Designing a nanobody against an ester cyclase

The target is an ester cyclase from a Gammaproteobacteria bacterium: MSDEQNLQRVADFFQAMTDRNFDYIESFLAPDHQFFFPLSPVPLNRDAHIGMNREFGVSIPDVTWQIDDQFVAGDKVVTRGSISGTHQGDFQGVPASGNAMNVKYINIVQLRDGLNINEWDSLDTLSFMQQLGAVPPPR

The starting nanobody, numbered sequentially along its chain: QVQLVESGGGLVQAGGSLRLSCAASGFTLSSIFTYWYRQAPGKEREWVAAIFGSEAQTEYADSVKGRFTISRDNAKNTVYLQMNSLKPEDTAVYYCYVIRFEEYWGQGTQVTVSA

Every structure and binding outcome here is a computed prediction, not a measurement.

1. Problem: True or false: tyrosine in place of the binder's Gln57 would cost it predicted binding. Solution: False; it gains, and this design becomes the incumbent. Both side chains sit in CDR2 against the target's Asp47 and Ala48, but the ring may cover that helical surface more fully. Binder Glu59 also settles against target Asn45.

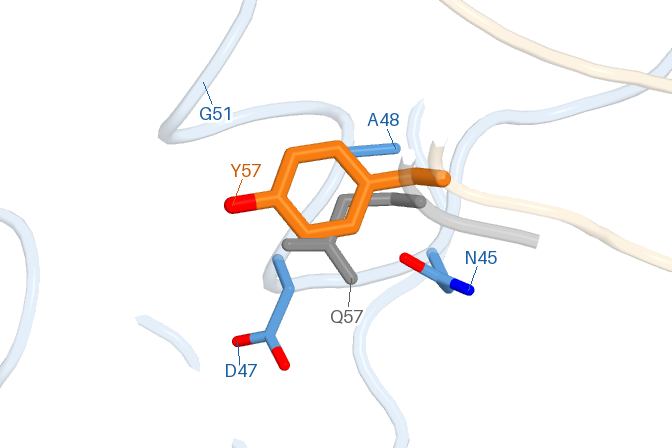
Tyrosine replaces Gln57 near target Asp47 and Ala48, with the old side chain gray, the new one orange and target residues blue. These views use one predicted model apiece and draw its polar contacts as dashes; a bond that most other predictions lack is treated as absent in the text.

2. Problem: Would ordering tyrosine in place of Phe52, proline for Ser54, arginine for Tyr57 and alanine for Ile99 give me a better predicted binder? Solution: No, a far worse one. The model cannot place it reliably. In the incumbent, CDR2's Phe52 rests on target Leu44 and Ala48, and Ser54 hydrogen-bonds to target Glu55. Proline lacks both serine's hydroxyl and a backbone NH, though no single substitution can be blamed.

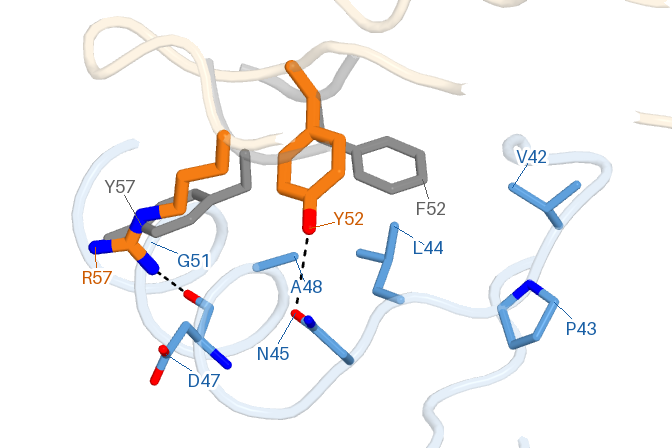
Tyrosine at 52 and arginine at 57, near target Leu44, Asp47 and Ala48.

3. Problem: Where does a design with tyrosine in place of Phe52, arginine for Gly53, leucine for Tyr57 and lysine for Arg100 land relative to the incumbent? Solution: Far below it in predicted binding. No dependable complex emerges. Gly53 only brushes target Glu55, as CDR3's Arg100 does Leu39 and Gln92. Arginine at 53 might crowd CDR2, but its effect is not isolated.

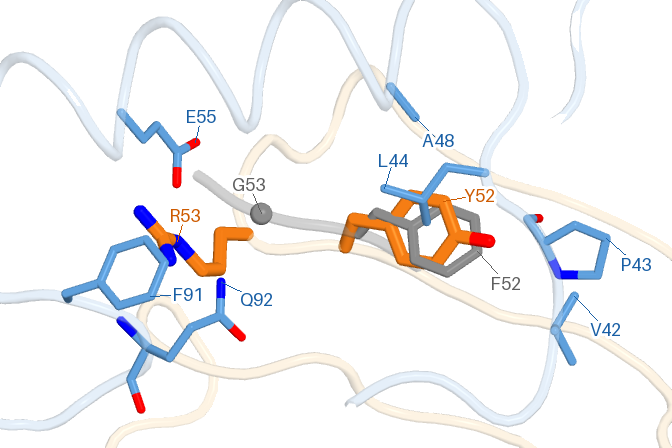
Tyrosine at 52 and arginine at 53, overlaid on the incumbent's pose near target Leu44 and Glu55.

4. Problem: True or false: aspartate in place of Tyr35, lysine for Ser54, aspartate for Tyr57 and leucine for Phe101 would cost predicted binding. Solution: True, the loss is large. The binding geometry becomes uncertain. The incumbent's Tyr35, in CDR1, hydrogen-bonds to target Ser40 and covers Pro41 and Val42, while CDR3's Phe101 meets Ala134 and Val135. Stripping away these rings and putting a negative charge near target Asp47 could each contribute.

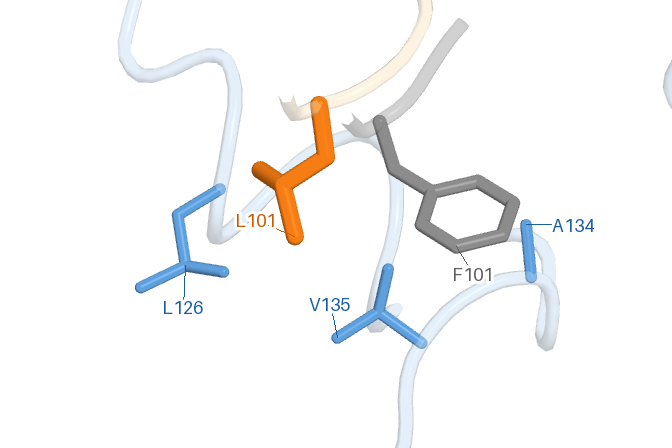
Leucine replaces Phe101 beside target Leu126, Ala134 and Val135.

5. Problem: Would ordering phenylalanine in place of Tyr35, leucine for Phe52, asparagine for Ser54 and glutamate for Tyr57 improve predicted binding? Solution: No, it falls sharply. The model finds no convincing fit. Position 35 loses the hydroxyl that bonds to target Ser40, position 52 offers Leu44 less surface, and glutamate may repel Asp47. Their shares cannot be separated.

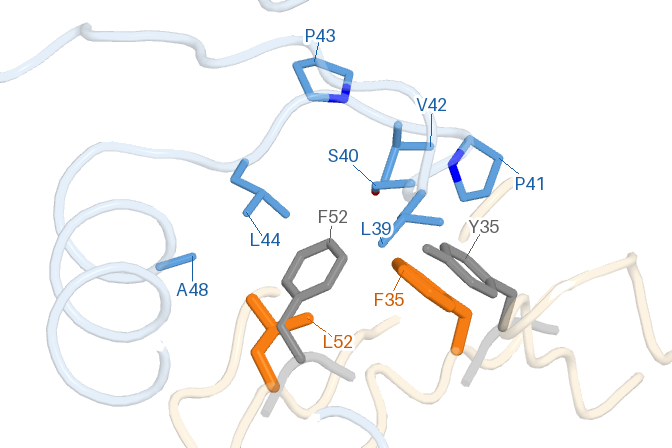
Phenylalanine at 35 and leucine at 52, along target Ser40 to Leu44.

6. Problem: Where do phenylalanine in place of Tyr35, tyrosine for Phe52, arginine for Gly53 and serine for Tyr57 leave the binder? Solution: Far below the incumbent in the predictions. Its placement is again unresolved. A hydroxyl at 52 may suit the target's nonpolar Leu44 and Ala48 poorly, but this design also alters residues facing Ser40 and Asp47.

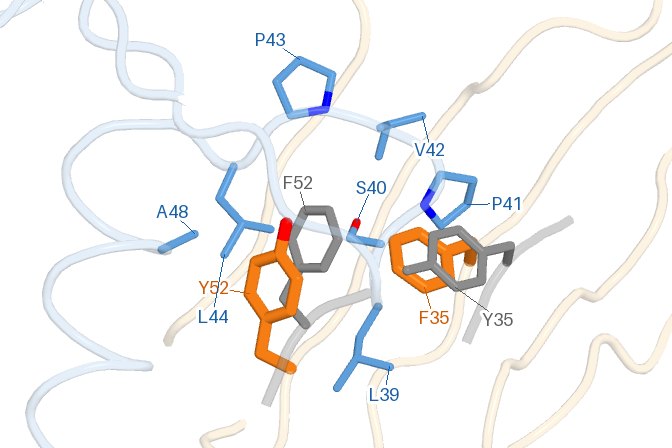
Phenylalanine at 35 and tyrosine at 52, near target Ser40, Val42 and Leu44.

7. Problem: True or false: phenylalanine in place of Tyr35, by itself, would cost predicted binding. Solution: True, binding is lost. The ring still lies on target Ser40, Pro41 and Val42, and binder Tyr57 picks up target Gly51, but the hydrogen bond to Ser40 disappears. Since only a hydroxyl is removed, that bond probably matters.

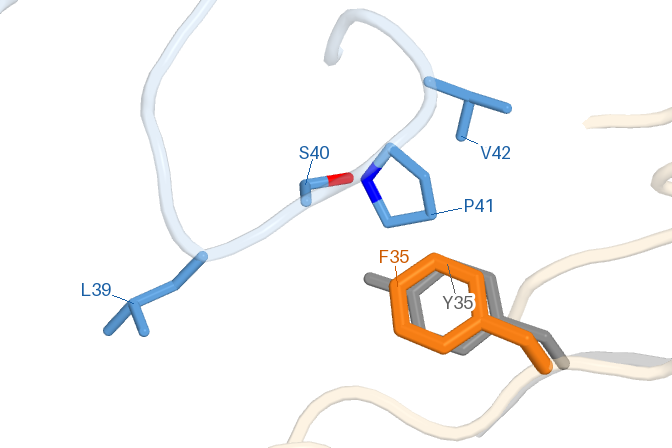
Phenylalanine replaces Tyr35 beside target Ser40, Pro41 and Val42.

8. Problem: Would ordering glycine in place of Ser31, serine for Phe33, alanine for Ser54 and tryptophan for Tyr97 give me a better predicted binder? Solution: No, a much worse one. The nanobody shifts on the target. CDR1's position 33 trades packing against target Phe37, Leu44 and Met52 for hydrogen bonds to Glu55 and Gln92, and CDR3's position 97 moves from Pro41 to Leu39 and Ser40. Binder Tyr35 loses its hold on Ser40, Pro41 and Val42, which may outweigh the new contacts.

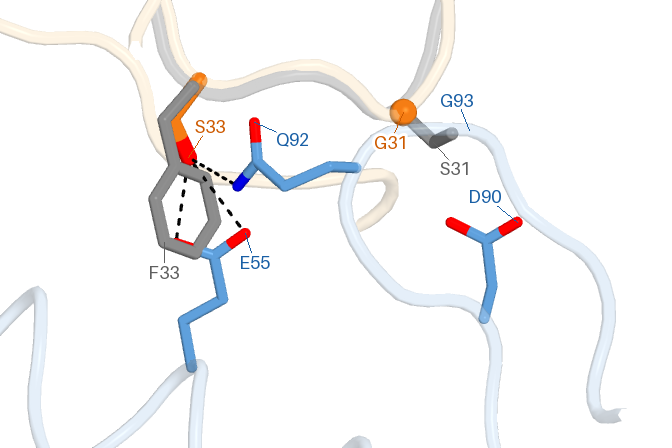
Serine at 33 and glycine at 31, with old and new binders superimposed near target Glu55 and Gln92.

9. Problem: Where does arginine in place of Ile32 land relative to the incumbent? Solution: Far below it in predicted binding. This CDR1 position keeps touching target Gln92, adds a hydrogen bond to its backbone and reaches Gly93. Binder Phe33 gains a backbone hydrogen bond to Gln92 too. These contacts do not explain the drop.

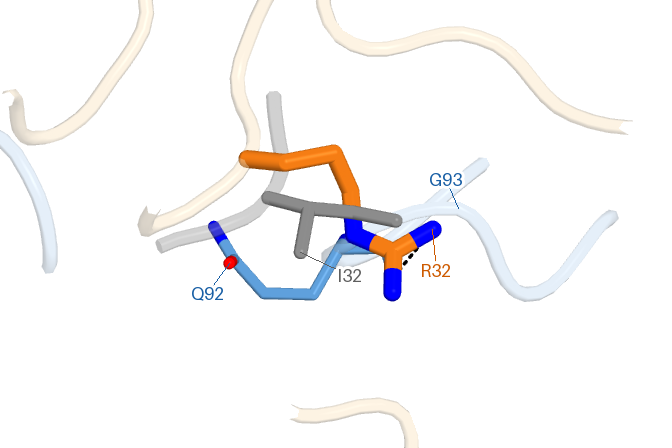
Arginine replaces Ile32 beside target Gln92 and Gly93.

10. Problem: True or false: threonine in place of Arg100 would cost predicted binding. Solution: True, it weakens. Arginine grazes target Leu39, Gln92, Gly93, Val94 and Met129, whereas threonine skims only Leu39 and Gln92. The shorter side chain may leave this largely nonpolar patch underfilled.

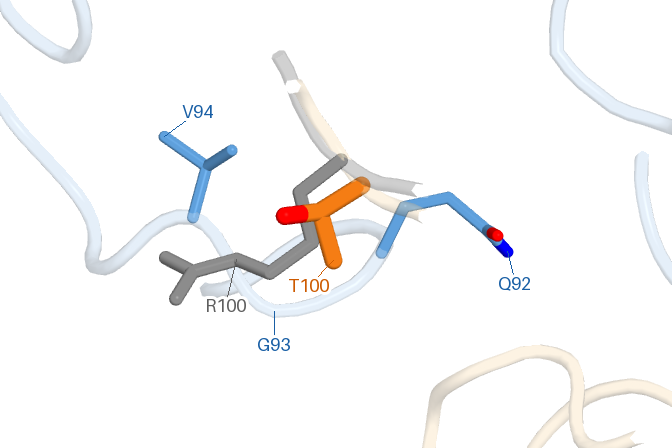
Threonine replaces Arg100 near target Gln92, Gly93 and Val94.

11. Problem: Would ordering arginine in place of Ser30, arginine for Ile32, asparagine for Phe33 and phenylalanine for Arg100 improve predicted binding? Solution: Yes, and this design takes over as incumbent. Phe100 packs against target Gln92 and Val94, where arginine made only glancing contact. Asn33 gives up phenylalanine's nonpolar contacts but hydrogen-bonds to Gln92, and Arg30 brushes Gly93. Arginine at 32, harmful alone, is tolerated in this company. No one substitution can claim the gain.

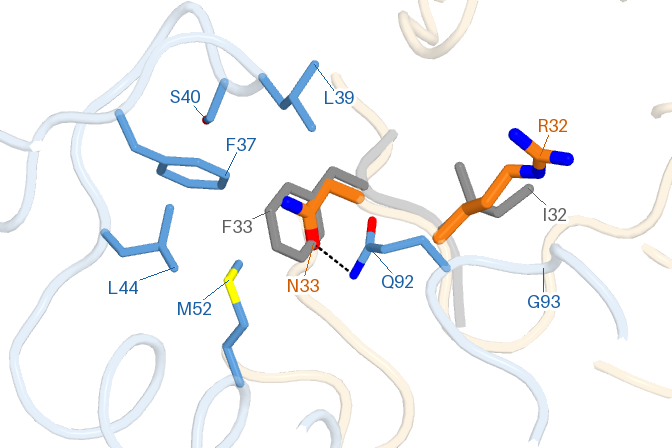
Asparagine at 33 and arginine at 32, near target Phe37, Met52 and Gln92.

12. Problem: Where does asparagine in place of Tyr35 land relative to the incumbent? Solution: Far below it in predicted binding. No trustworthy docking remains. Asparagine can hydrogen-bond, but is probably too short to reach target Ser40 and has no ring to cover Pro41 and Val42.

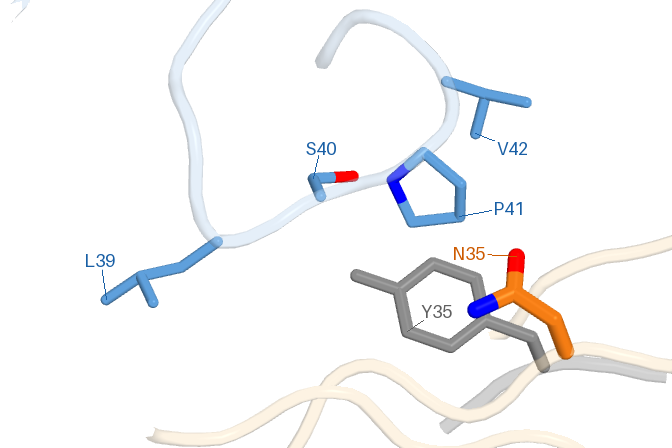
Asparagine replaces Tyr35 near target Ser40, Pro41 and Val42.

13. Problem: True or false: phenylalanine in place of Tyr57 would cost predicted binding. Solution: False; binding is retained, and the incumbent stays. Either ring rests on target Asp47 and Ala48, so this hydroxyl, unlike Tyr35's, appears dispensable.

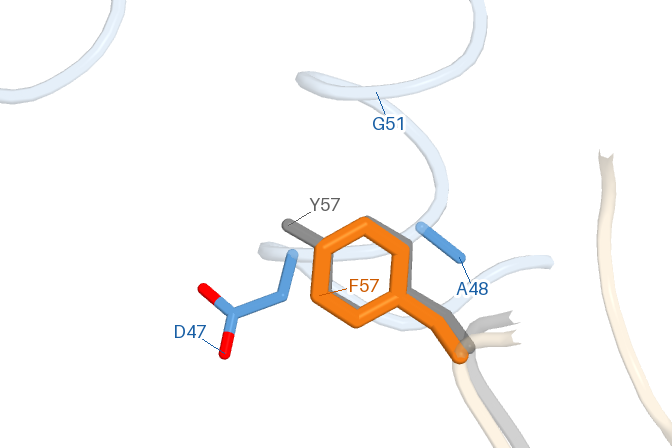
Phenylalanine replaces Tyr57 beside target Asp47, Ala48 and Gly51.

14. Problem: Would ordering glycine in place of Glu102 give me a better predicted binder? Solution: Yes, and it becomes the incumbent. This CDR3 glutamate has no lasting target contact, and glycine merely grazes Met129. Elsewhere, binder Arg30 forms a salt bridge with target Asp90, Thr28 meets Gly93 and Ile99 meets Leu39, while Phe100 leaves Val94. Glycine may let the loops settle, or removing a negative charge may help against this acidic target.

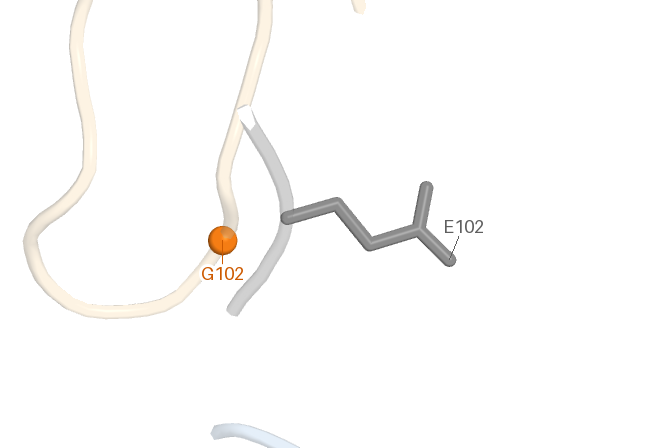
Glycine replaces Glu102, with no target residue near enough to draw.

15. Problem: Where does histidine in place of Arg32 land relative to the incumbent? Solution: Far below it in predicted binding. Histidine keeps arginine's packing and hydrogen bond with target Gln92. However, binder Asn33 loses its hydrogen bonds to Gln92, and Thr28 leaves Gly93, suggesting that the ring unsettles the surrounding CDR1 loop.

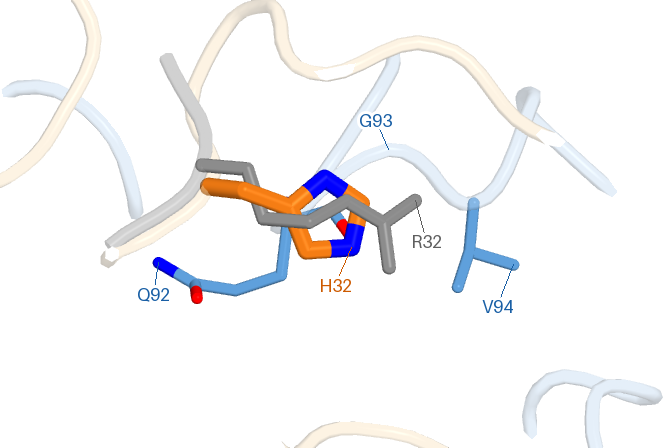
Histidine replaces Arg32 beside target Gln92, Gly93 and Val94.

16. Problem: True or false: alanine in place of Ser54, threonine for Tyr57, aspartate for Glu59 and tryptophan for Phe100 would cost predicted binding. Solution: False; it gains, and all are carried forward. Trp100 keeps phenylalanine's contacts with target Leu39, Phe91, Gln92 and Phe128, exchanging Phe37 for Val94. Thr57 still meets Asp47 and Ala48, and binder Glu55 gains a salt bridge with target Arg54. Meanwhile, hydrogen bonds from position 54 to target Glu55 and from 59 to Asn45 vanish, as does Arg30's salt bridge. The larger ring plausibly fills its hydrophobic patch better, but the credit cannot be divided.

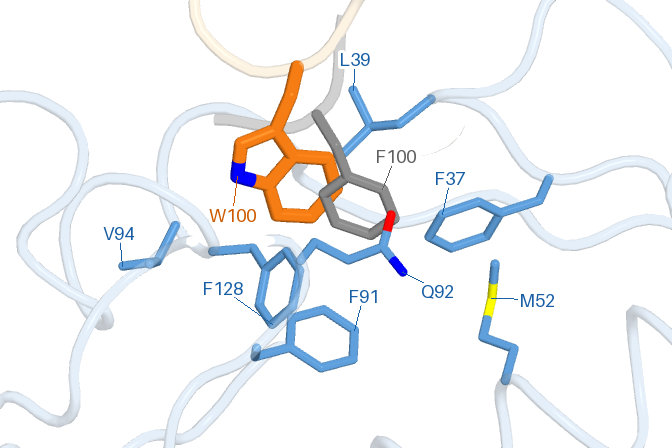
Tryptophan replaces Phe100 among target Leu39, Phe91, Val94 and Phe128.

17. Problem: Would ordering glutamine in place of Thr57 give me a better predicted binder? Solution: No, an equivalent one, so threonine stays. Both touch target Asp47 and Ala48. Binder Ser31 and Asn33 gain hydrogen bonds to target Gln92, without evident benefit.

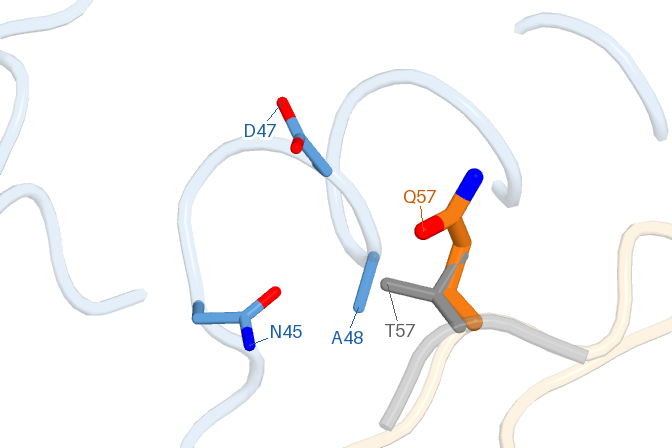
Glutamine replaces Thr57 near target Asn45, Asp47 and Ala48.

Design 16 is the best overall, with a confidently modelled interface and far better predicted binding than the start: QVQLVESGGGLVQAGGSLRLSCAASGFTLRSRNTYWYRQAPGKEREWVAAIFGAEATTDYADSVKGRFTISRDNAKNTVYLQMNSLKPEDTAVYYCYVIWFGEYWGQGTQVTVSA

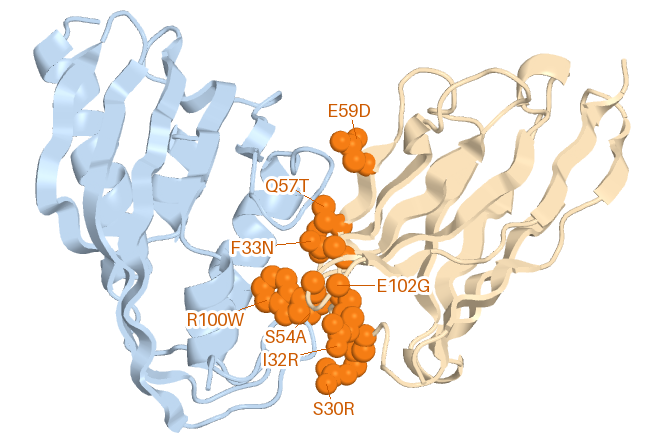
The final complex, with the target pale blue, the binder pale orange and side chains that differ from the start as orange spheres.

The predictions favor a binder that grips the target's loop from Leu39 to Asn45. Tyrosine at binder position 35 is the clearest requirement, with its ring on Pro41 and Val42 and its hydroxyl on Ser40. Binder Trp47, Phe52, Tyr97 and Ile99 add nonpolar packing along that loop, although none is tested alone. The best designs also put a large aromatic at 100 against target Leu39, Phe91 and Phe128, keep Phe101 on Ala134, and have glycine at 102.

At the edges, binder Ser31 hydrogen-bonds to target Gln92, and binder Glu55 pairs with target Arg54. Position 57 accepts aromatic or neutral polar side chains, depending on the surrounding sequence.

The predictions argue against removing Tyr35's hydroxyl or ring, shortening position 100 to threonine, and introducing histidine at 32, or arginine there on its own. Changing Phe52 is also risky, though it fails only in combinations. Extra hydrogen bonds to Gln92 do not by themselves promise better predicted binding.